The starting design is a 74-residue helical minibinder directed at a DUF1311 domain-containing protein from Duganella.

Target sequence: MLAGLCAMQLGLAVAAESPALTDADRSAVKLGIRRDFLTAVSGACGRKFPEHASTYDSAVQAWRKTNEVRLKQADVLMVSRTSSDDARVMGPLLEEEKRTLQDWQTNKLGISQQKAPSMADCDKLYASLATLP

Starting binder sequence: MSEEEKEYEELLAELAEVIGDEELARRIAESLKDLPPEVIKRIIELVRLFKGLSEEEVWEKVMRMKRFYGKLFQ

Modelled complex:
């Protein structure tokens, strides 16, 4: 039973049963978005530069291991928080993380996003995961 | 077979295994094929966490994930 729903509303007009996303939840969601970006880019880099593919993958896996508890929370949220109200919160979180990743690549790593990445770009990105803000 | 066709067939087989419904899996795989393969694998991993969902509920959750992840790579 969803006791929180019944207790607060006294049976009046009940709109939603899902609790609001906490700050910790929002942080976990953004971390999950980061993981999914880094994983997709490591695959793309590895397909383009196969001799370095294991290096890119190993870097992602090490980073994921360090963050595994929060990443598991992100997965639970992605599966369970699928209402229209949740989508209104998830969209801005995605845009925030995209901007963070773009700024990191451009301003900290000096990687142009207007060109296909070179081997040097891929190598630098996956050598630099500790510098993610 | 091309690398893209090989990846598609592998993803379709995995989806069918996870969902237990080949027709639904085929519809989903066709809808997701334009996403990066790693993202499709991510969605499949999330689908493994679904519990007691109808076919319609599975479809709706996957399409929401597709829209969400589609924006990440735009």
């Amino acid at each position: 039973m969803l006791a929180g729903l019944c207790a607060m509303q006294l049976g009046l007009a009940v709109a939603a049963e899902s609790p609001a996303l906490t700050d910790a939840d929002r942080s976990a969601v953004k971390l999950g978005i980061r993981r999914d970006f880094l994983t997709a880019v490591s695959g793309a880099c590895g397909r383009k530069f196969p001799e370095h593919a294991s290096t890119y993958d190993s870097a992602v896996q090490a980073w994921r291991k360090t963050n595994e508890v929060r990443l598991k929370q992100a997965d639970v949220l992605m599966v369970s928080r699928t209402s229209s109200d949740d989508a209104r919160v998830m969209g801005p979180l995605l845009e925030e993380e995209k901007r963070t990743l773009q700024d990191w690549q451009t301003n900290k790593l000096g990687i142009s996003q207007q060109k296909a990445p070179s081997m040097a770009d891929c190598d630098k990105l996956y050598a630099s995961l500790a510098t993610l803000p | 077979m091309s690398e893209e066709e090989k990846e598609y067939e592998e993803l379709l087989a995995e989806l069918a295994e996870v969902i237990g419904d080949e027709e639904l899996a085929r519809r989903i795989a066709e809808s997701l094929k334009d996403l990066p393969p790693e993202v499709i694998k991510r969605i499949i991993e999330l689908v493994r966490l679904f519990k007691g969902l109808s076919e319609e509920e599975v479809w709706e959750k996957v399409m929401r994930m597709k829209r969400f992840y589609g924006k990440l790579f735009q």

The binder sits on a mostly helical surface, using chiefly its third and fourth helices. From helix 3, E38 and R42 meet charged target residues, while L46, L49 and the nearby loop residue F50 gather around target V79. From helix 4, F68, L72 and F73 cover a hydrophobic patch that includes target I33, F37, M78, M90 and L94.

All structures and effects here are computational predictions, assessed at the interface rather than measured. Each variant is compared with the parent sequence, the best design up to that point, and every replacement is in the binder.

## Variant 1

Is R42E/L72F best labelled beneficial, detrimental or neutral?

Result: Strongly detrimental to predicted binding. In the parent, R42 forms salt bridges with target D36 and D75, and L72 nestles against target I33, F37, L94 and K98. Glutamate could repel the aspartates and phenylalanine could crowd the patch, but the variant cannot be placed reliably, and the replacements' effects cannot be separated.

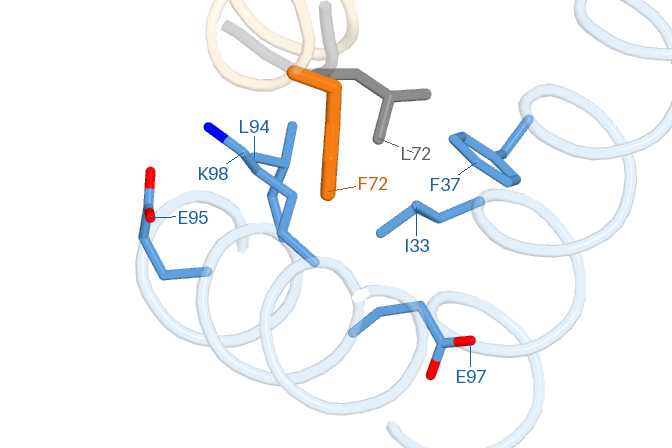
L72F near target I33, F37, L94 and K98, with the variant laid onto the parent's pose; in close-ups the old side chain is gray, the new one orange and the target's residues blue. These views use one predicted model apiece and draw its polar contacts as dashes; the description keeps to bonds found in a majority of the models.

## Variant 2

E38K: good idea or bad idea for binding?

Result: Bad idea; predicted binding drops sharply. E38 on helix 3 pairs with target R47 and lies against target T39, A40 and G43. Lysine keeps only T39, and binder P37 also loses touch with R47. Putting a positive charge opposite that arginine probably loosens this end of the helix.

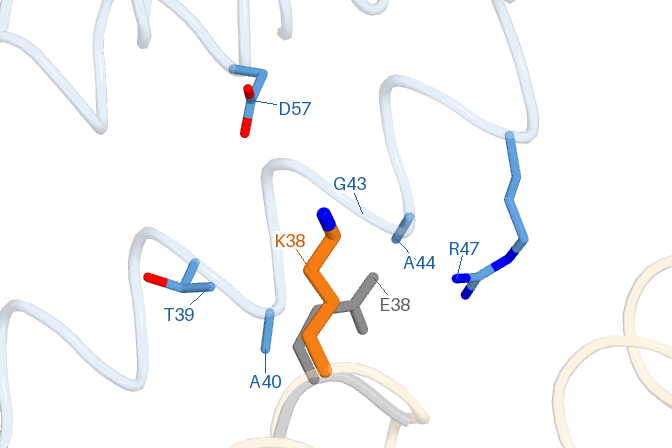
E38K with target T39, A40, G43 and R47.

## Variant 3

Should E38M/R42K be a priority when choosing binders to make?

Result: No; predicted binding falls steeply. Methionine touches target A40 but cannot form the salt bridge with target R47. K42 still pairs with target D36 and D75, though binder Y69 loses its hydrogen bond to D36. The missing acid is a plausible cause, given E38K, but lysine may contribute.

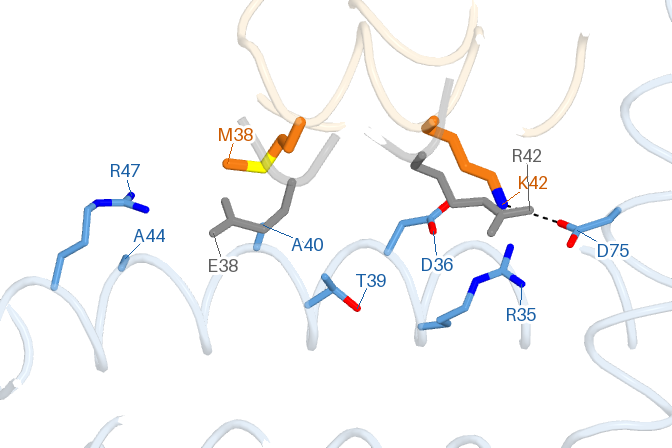
E38M and R42K with target D36, A40, R47 and D75.

## Variant 4

If the E4A variant were built, would it beat the parent sequence?

Result: Probably not; they are predicted to be about even. Position 4 lies in helix 1, where neither glutamate nor alanine makes lasting contact with the target.

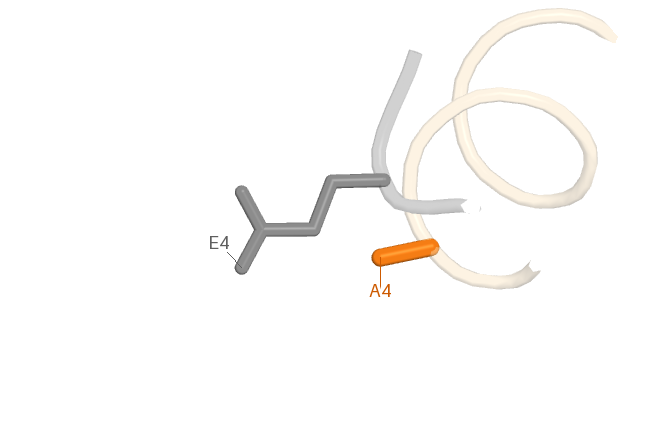
E4A, with no target residue close enough to be drawn.

## Variant 5

Is the E38Y/F68R variant a stronger binder than the parent sequence, or a weaker one?

Result: A much weaker one, by prediction. No dependable binding arrangement emerges. Tyrosine removes the charge that pairs with target R47, while arginine puts a charge where F68 rests among target I33, M78, M90 and L94. Either could be costly.

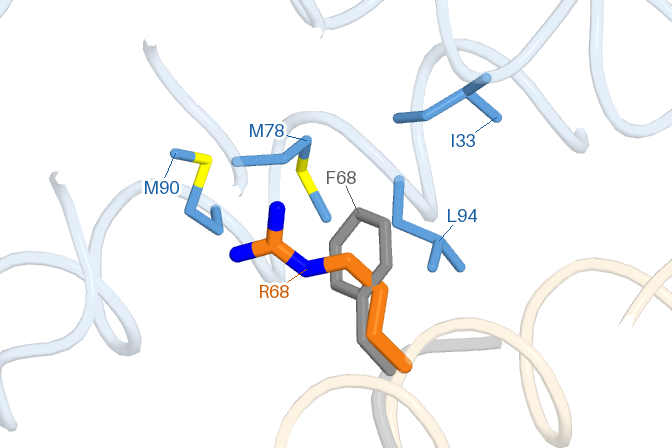
F68R near target I33, M78, M90 and L94, with the variant laid onto the parent's pose.

## Variant 6

Which label fits R67K: beneficial, detrimental or neutral?

Result: Neutral for predicted binding. Although it belongs to helix 4, position 67 does not consistently reach the target with either side chain, and the replacement preserves the positive charge.

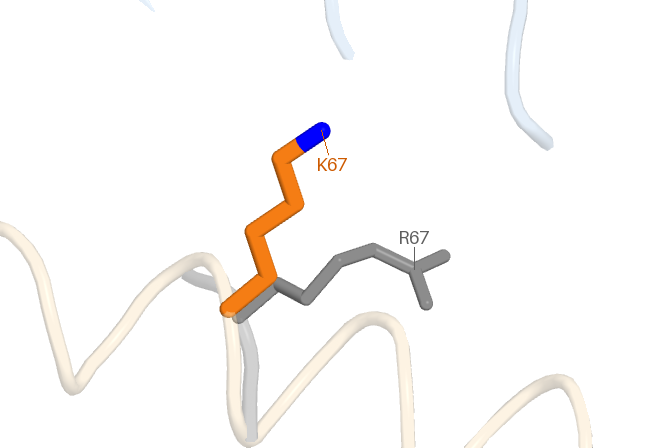
R67K, with no target residue near enough to show.

## Variant 7

Is R42E/F50H a good idea or a bad one?

Result: A bad one; modelled affinity is far lower. E42 gains a salt bridge with target R35 but now sets its negative charge beside target D36 and D75, formerly its partners. H50 touches target V79 as phenylalanine did. The charge reversal looks the likelier cause, although it is not isolated here.

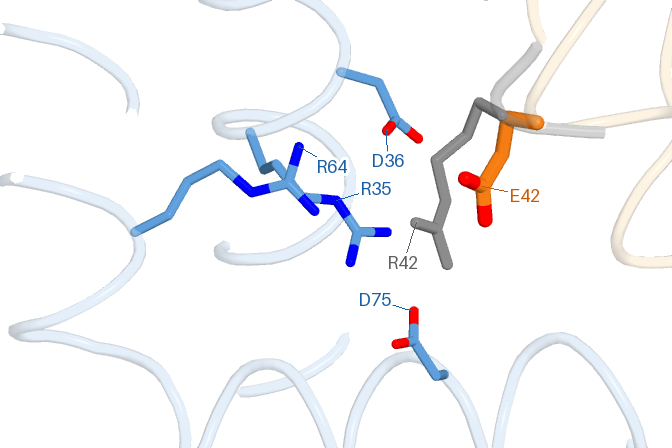
R42E with target R35, D36, R64 and D75.

## Variant 8

Does R42D deserve priority for synthesis?

Result: No; expected binding falls a long way, and the binder's placement becomes uncertain. This replacement stands alone, so position 42 is responsible. Arginine's pairing with target D36 and D75 apparently outweighs its closeness to the positive target R35 and R64, and a short acid cannot fill that role.

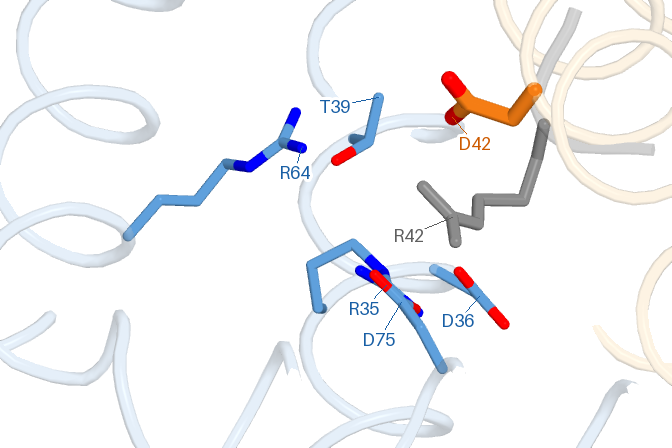
R42D with target R35, D36, R64 and D75.

## Variant 9

Would the V39I variant, once made, outdo the parent sequence?

Result: Most likely, yes; predicted binding improves. V39 on helix 3 only grazes target A40, whereas isoleucine settles against both A40 and target D36. Its extra carbon probably fills a small gap, outweighing some lost packing between binder R64 and target T82. V39I joins the parent sequence from here on.

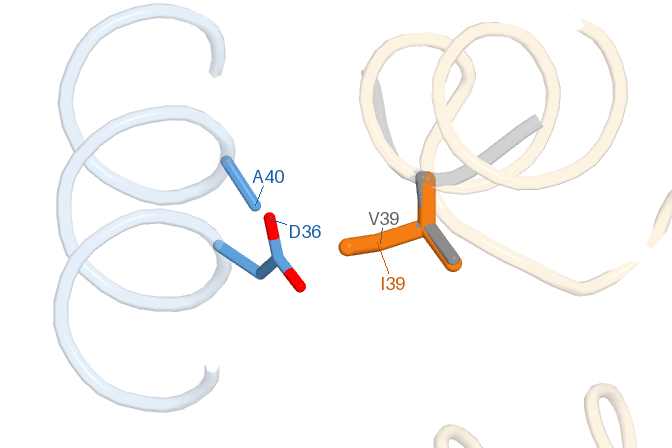
V39I with target D36 and A40.

## Variant 10

Which better describes the F73S variant: stronger or weaker than the parent sequence?

Result: Weaker, in the prediction. The ring of F73 covers target F37 and A40, while serine makes no sustained contact. Binder L72 shifts from target I33 toward D36 and L94, and binder M65 reaches target V79, but these adjustments do not seem to repay the lost hydrophobic cover.

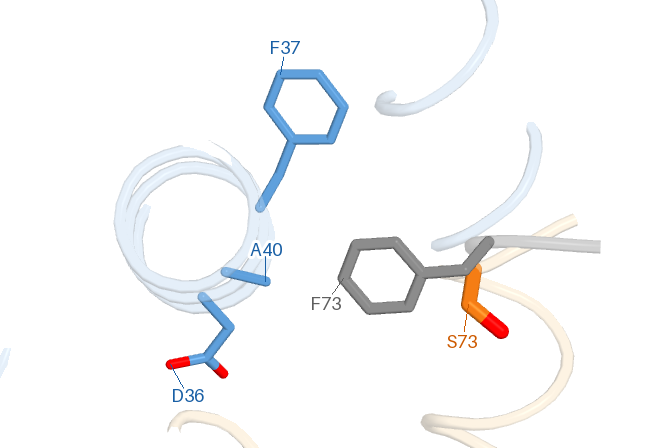
F73S with target D36, F37 and A40.

## Variant 11

Choose a label for R42L/F68R: beneficial, detrimental or neutral.

Result: Detrimental, with a large predicted loss and no trustworthy model of the complex. Leucine cannot form salt bridges with target D36 and D75, and arginine is chemically ill-suited to the patch around target M78 and M90. The share due to each is unknown.

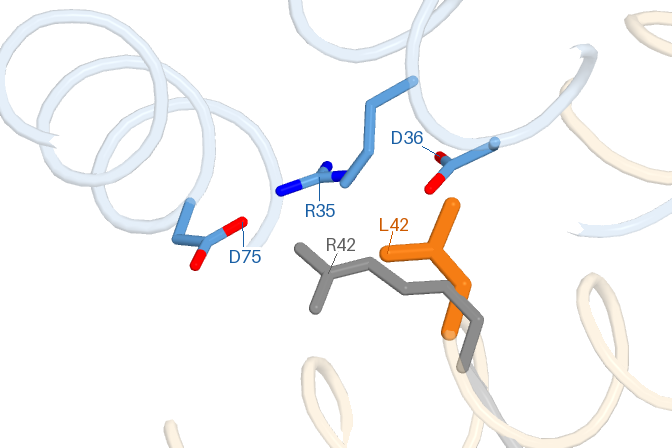
R42L near target R35, D36 and D75, with the variant laid onto the parent's pose.

## Variant 12

What about F50Y: good or bad for binding?

Result: Neither, really; predicted binding holds steady. Both rings lean on target V79 from the binder's loop, and the added hydroxyl finds no new partner.

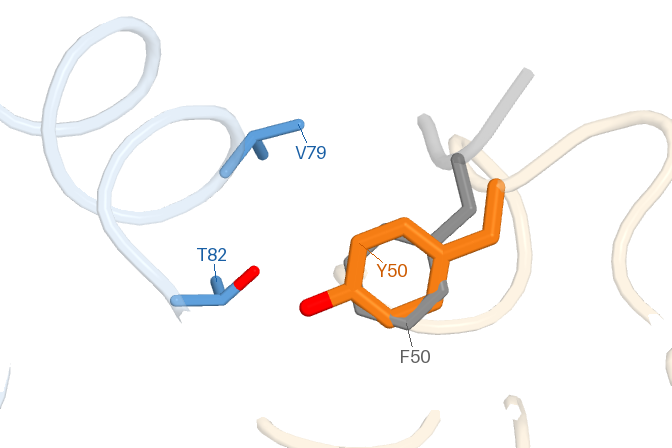
F50Y with target V79 and T82.

## Variant 13

Should R42G/R64Q move up the queue of binders to make?

Result: No; computed binding is much poorer. The binder adopts a different pose, with G42 just brushing target A40 and Q64 just brushing target E95. Gone are the salt bridges from R42 and the hydrogen bond from binder R64 to the target T82 backbone. Losing R42 may be the main problem, but the replacements are not tested separately.

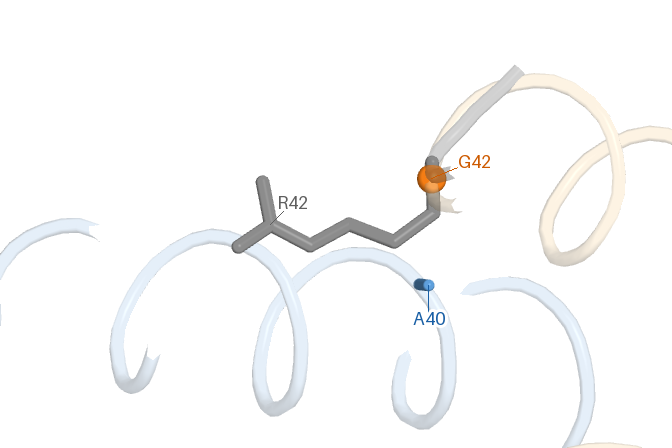
R42G near target A40, with the old binder laid onto the new pose.

## Variant 14

Assuming the E38K/R42E variant were built, would it surpass the parent sequence?

Result: Probably not; it is predicted to fall far short. K38 loses the salt bridge to target R47. E42 pairs with target R35 and R64 instead of D36 and D75, and remains close to the negative D36. Exchanging the charges preserves the binder's net charge, so their placement appears to be what counts.

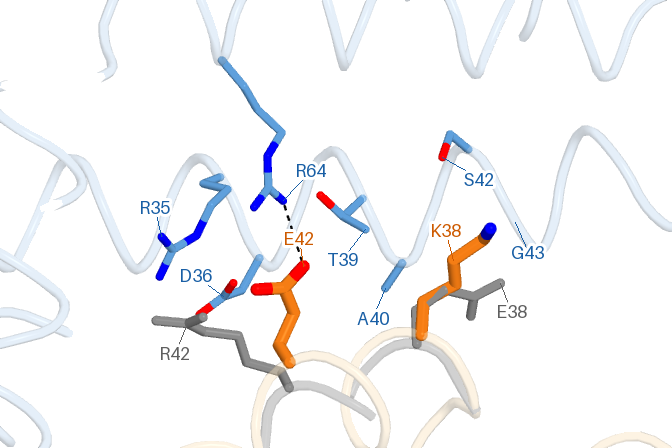
E38K and R42E with target R35, D36, T39, G43 and R64.

## Variant 15

Is the R64L variant the stronger binder, or is the parent sequence?

Result: Neither; their predicted binding is about equal. Leucine gives up the hydrogen bond from binder R64 to the target T82 backbone but still lies against target S83 and S84. This suggests that neither the bond nor the charge is essential.

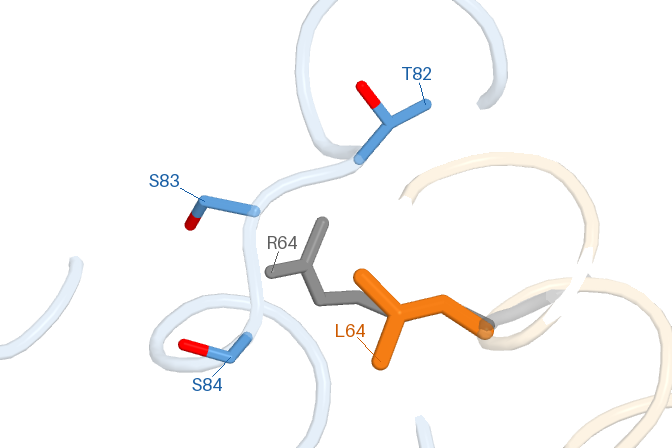
R64L with target T82, S83 and S84.

## Variant 16

Is F50Q/L72I beneficial, detrimental or neutral?

Result: Detrimental; predicted binding declines. Q50 still touches target V79, and I72 keeps target I33 and F37 while adding L94. Binder R64 loses its hydrogen bond to target T82, but R64L tolerates that loss. The contacts do not explain the decline or show which replacement causes it.

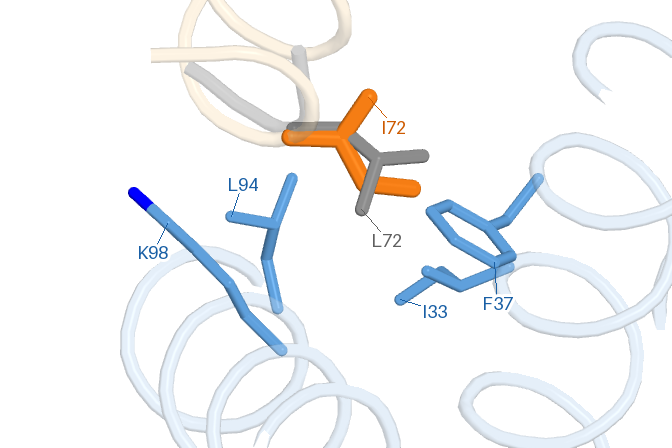
L72I with target I33, F37, L94 and K98.

## Variant 17

Good idea or bad idea: R64K?

Result: Neither; modelled affinity barely moves. Lysine keeps the hydrogen bond to the target T82 backbone and lets go of target S83 and S84. This mirrors R64L, suggesting that either kind of contact with the loop serves about equally well.

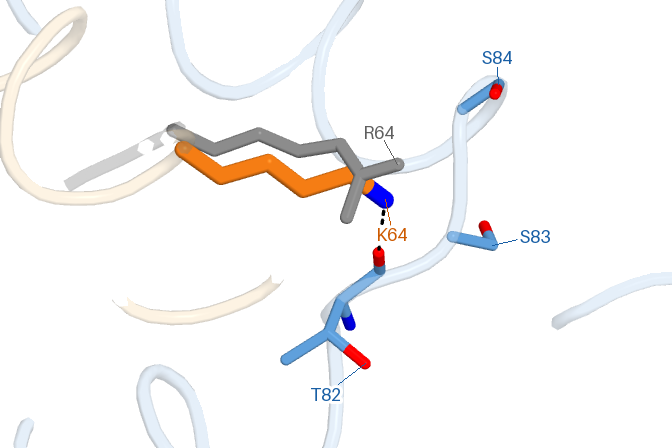
R64K beside target T82, S83 and S84.

## Variant 18

Is F68I worth prioritizing?

Result: No; predicted binding falls heavily. Phenylalanine spans target I33, M78, M90 and L94, while isoleucine reaches only M90. Binder R64 and M65 gain packing against target T82 and M78, respectively, without rescuing it. Being hydrophobic is apparently not enough here; the site seems to need the ring's breadth and reach.

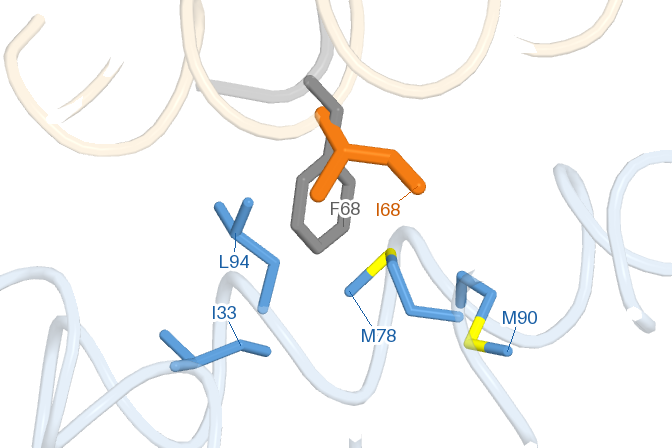
F68I with target I33, M78, M90 and L94.

## Variant 19

If made, would the I19L/R64F variant bind better than the parent sequence?

Result: Most likely, yes; predicted binding rises. F64 gives up the backbone hydrogen bond and spreads across target T82, S83, D86, A87 and M90. Binder M65 also gains contact with target T82, and L72 with target L94. Position 19 in helix 1 stays clear of the target before and after, so the ring's wider coverage is the likelier explanation, though neither replacement is tested alone. Both are carried forward.

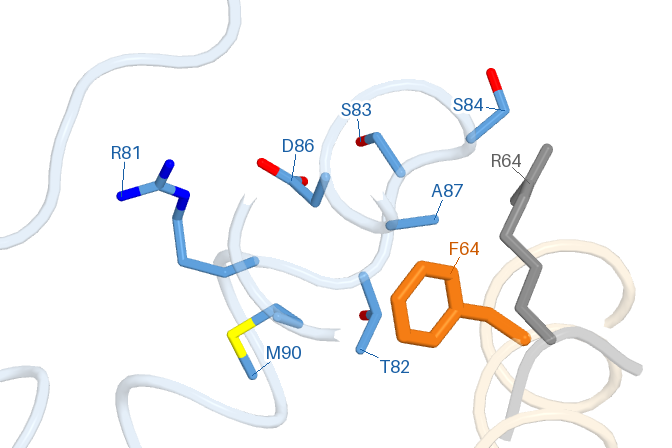
R64F with target T82, S83, D86, A87 and M90.

## The resulting design

The best design overall is I19L/V39I/R64F. It is predicted to bind better than the starting design, and its interface is modelled with confidence.

Final binder sequence: MSEEEKEYEELLAELAEVLGDEELARRIAESLKDLPPEIIKRIIELVRLFKGLSEEEVWEKVMFMKRFYGKLFQ

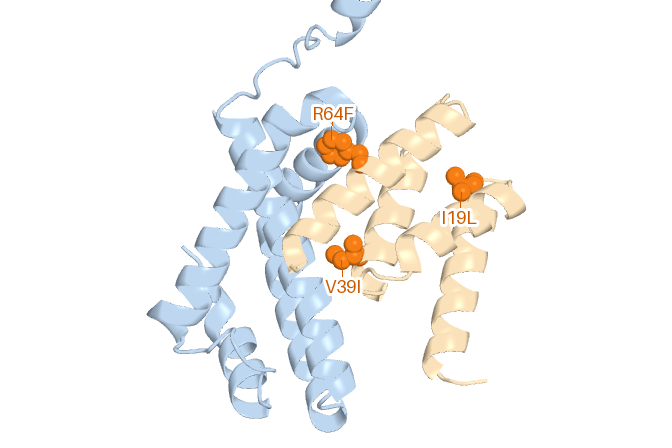
The whole final complex, with the target pale blue, the binder pale orange and the side chains that differ from the start as orange spheres.

## What this target wants

On binder helix 3, the predictions favor an acid at position 38, facing target R47, and arginine at 42, near target D36 and D75. Lysine at 42 keeps its salt bridges, but is tested only within a much poorer variant. Isoleucine at 39 is favored over valine against target D36 and A40.

On helix 4, they favor large hydrophobic side chains: F68 across target I33, M78, M90 and L94, and F73 over target F37 and A40, with leucine retained at 72. Position 64 tolerates arginine, lysine or leucine, and phenylalanine, accompanied by I19L, does best. Either phenylalanine or tyrosine suits position 50 beside target V79, while the replacements tried at 4 and 67 make little difference.

The predictions argue against reversing the charges at 38 and 42, or shrinking the aromatic side chains at 68 and 73.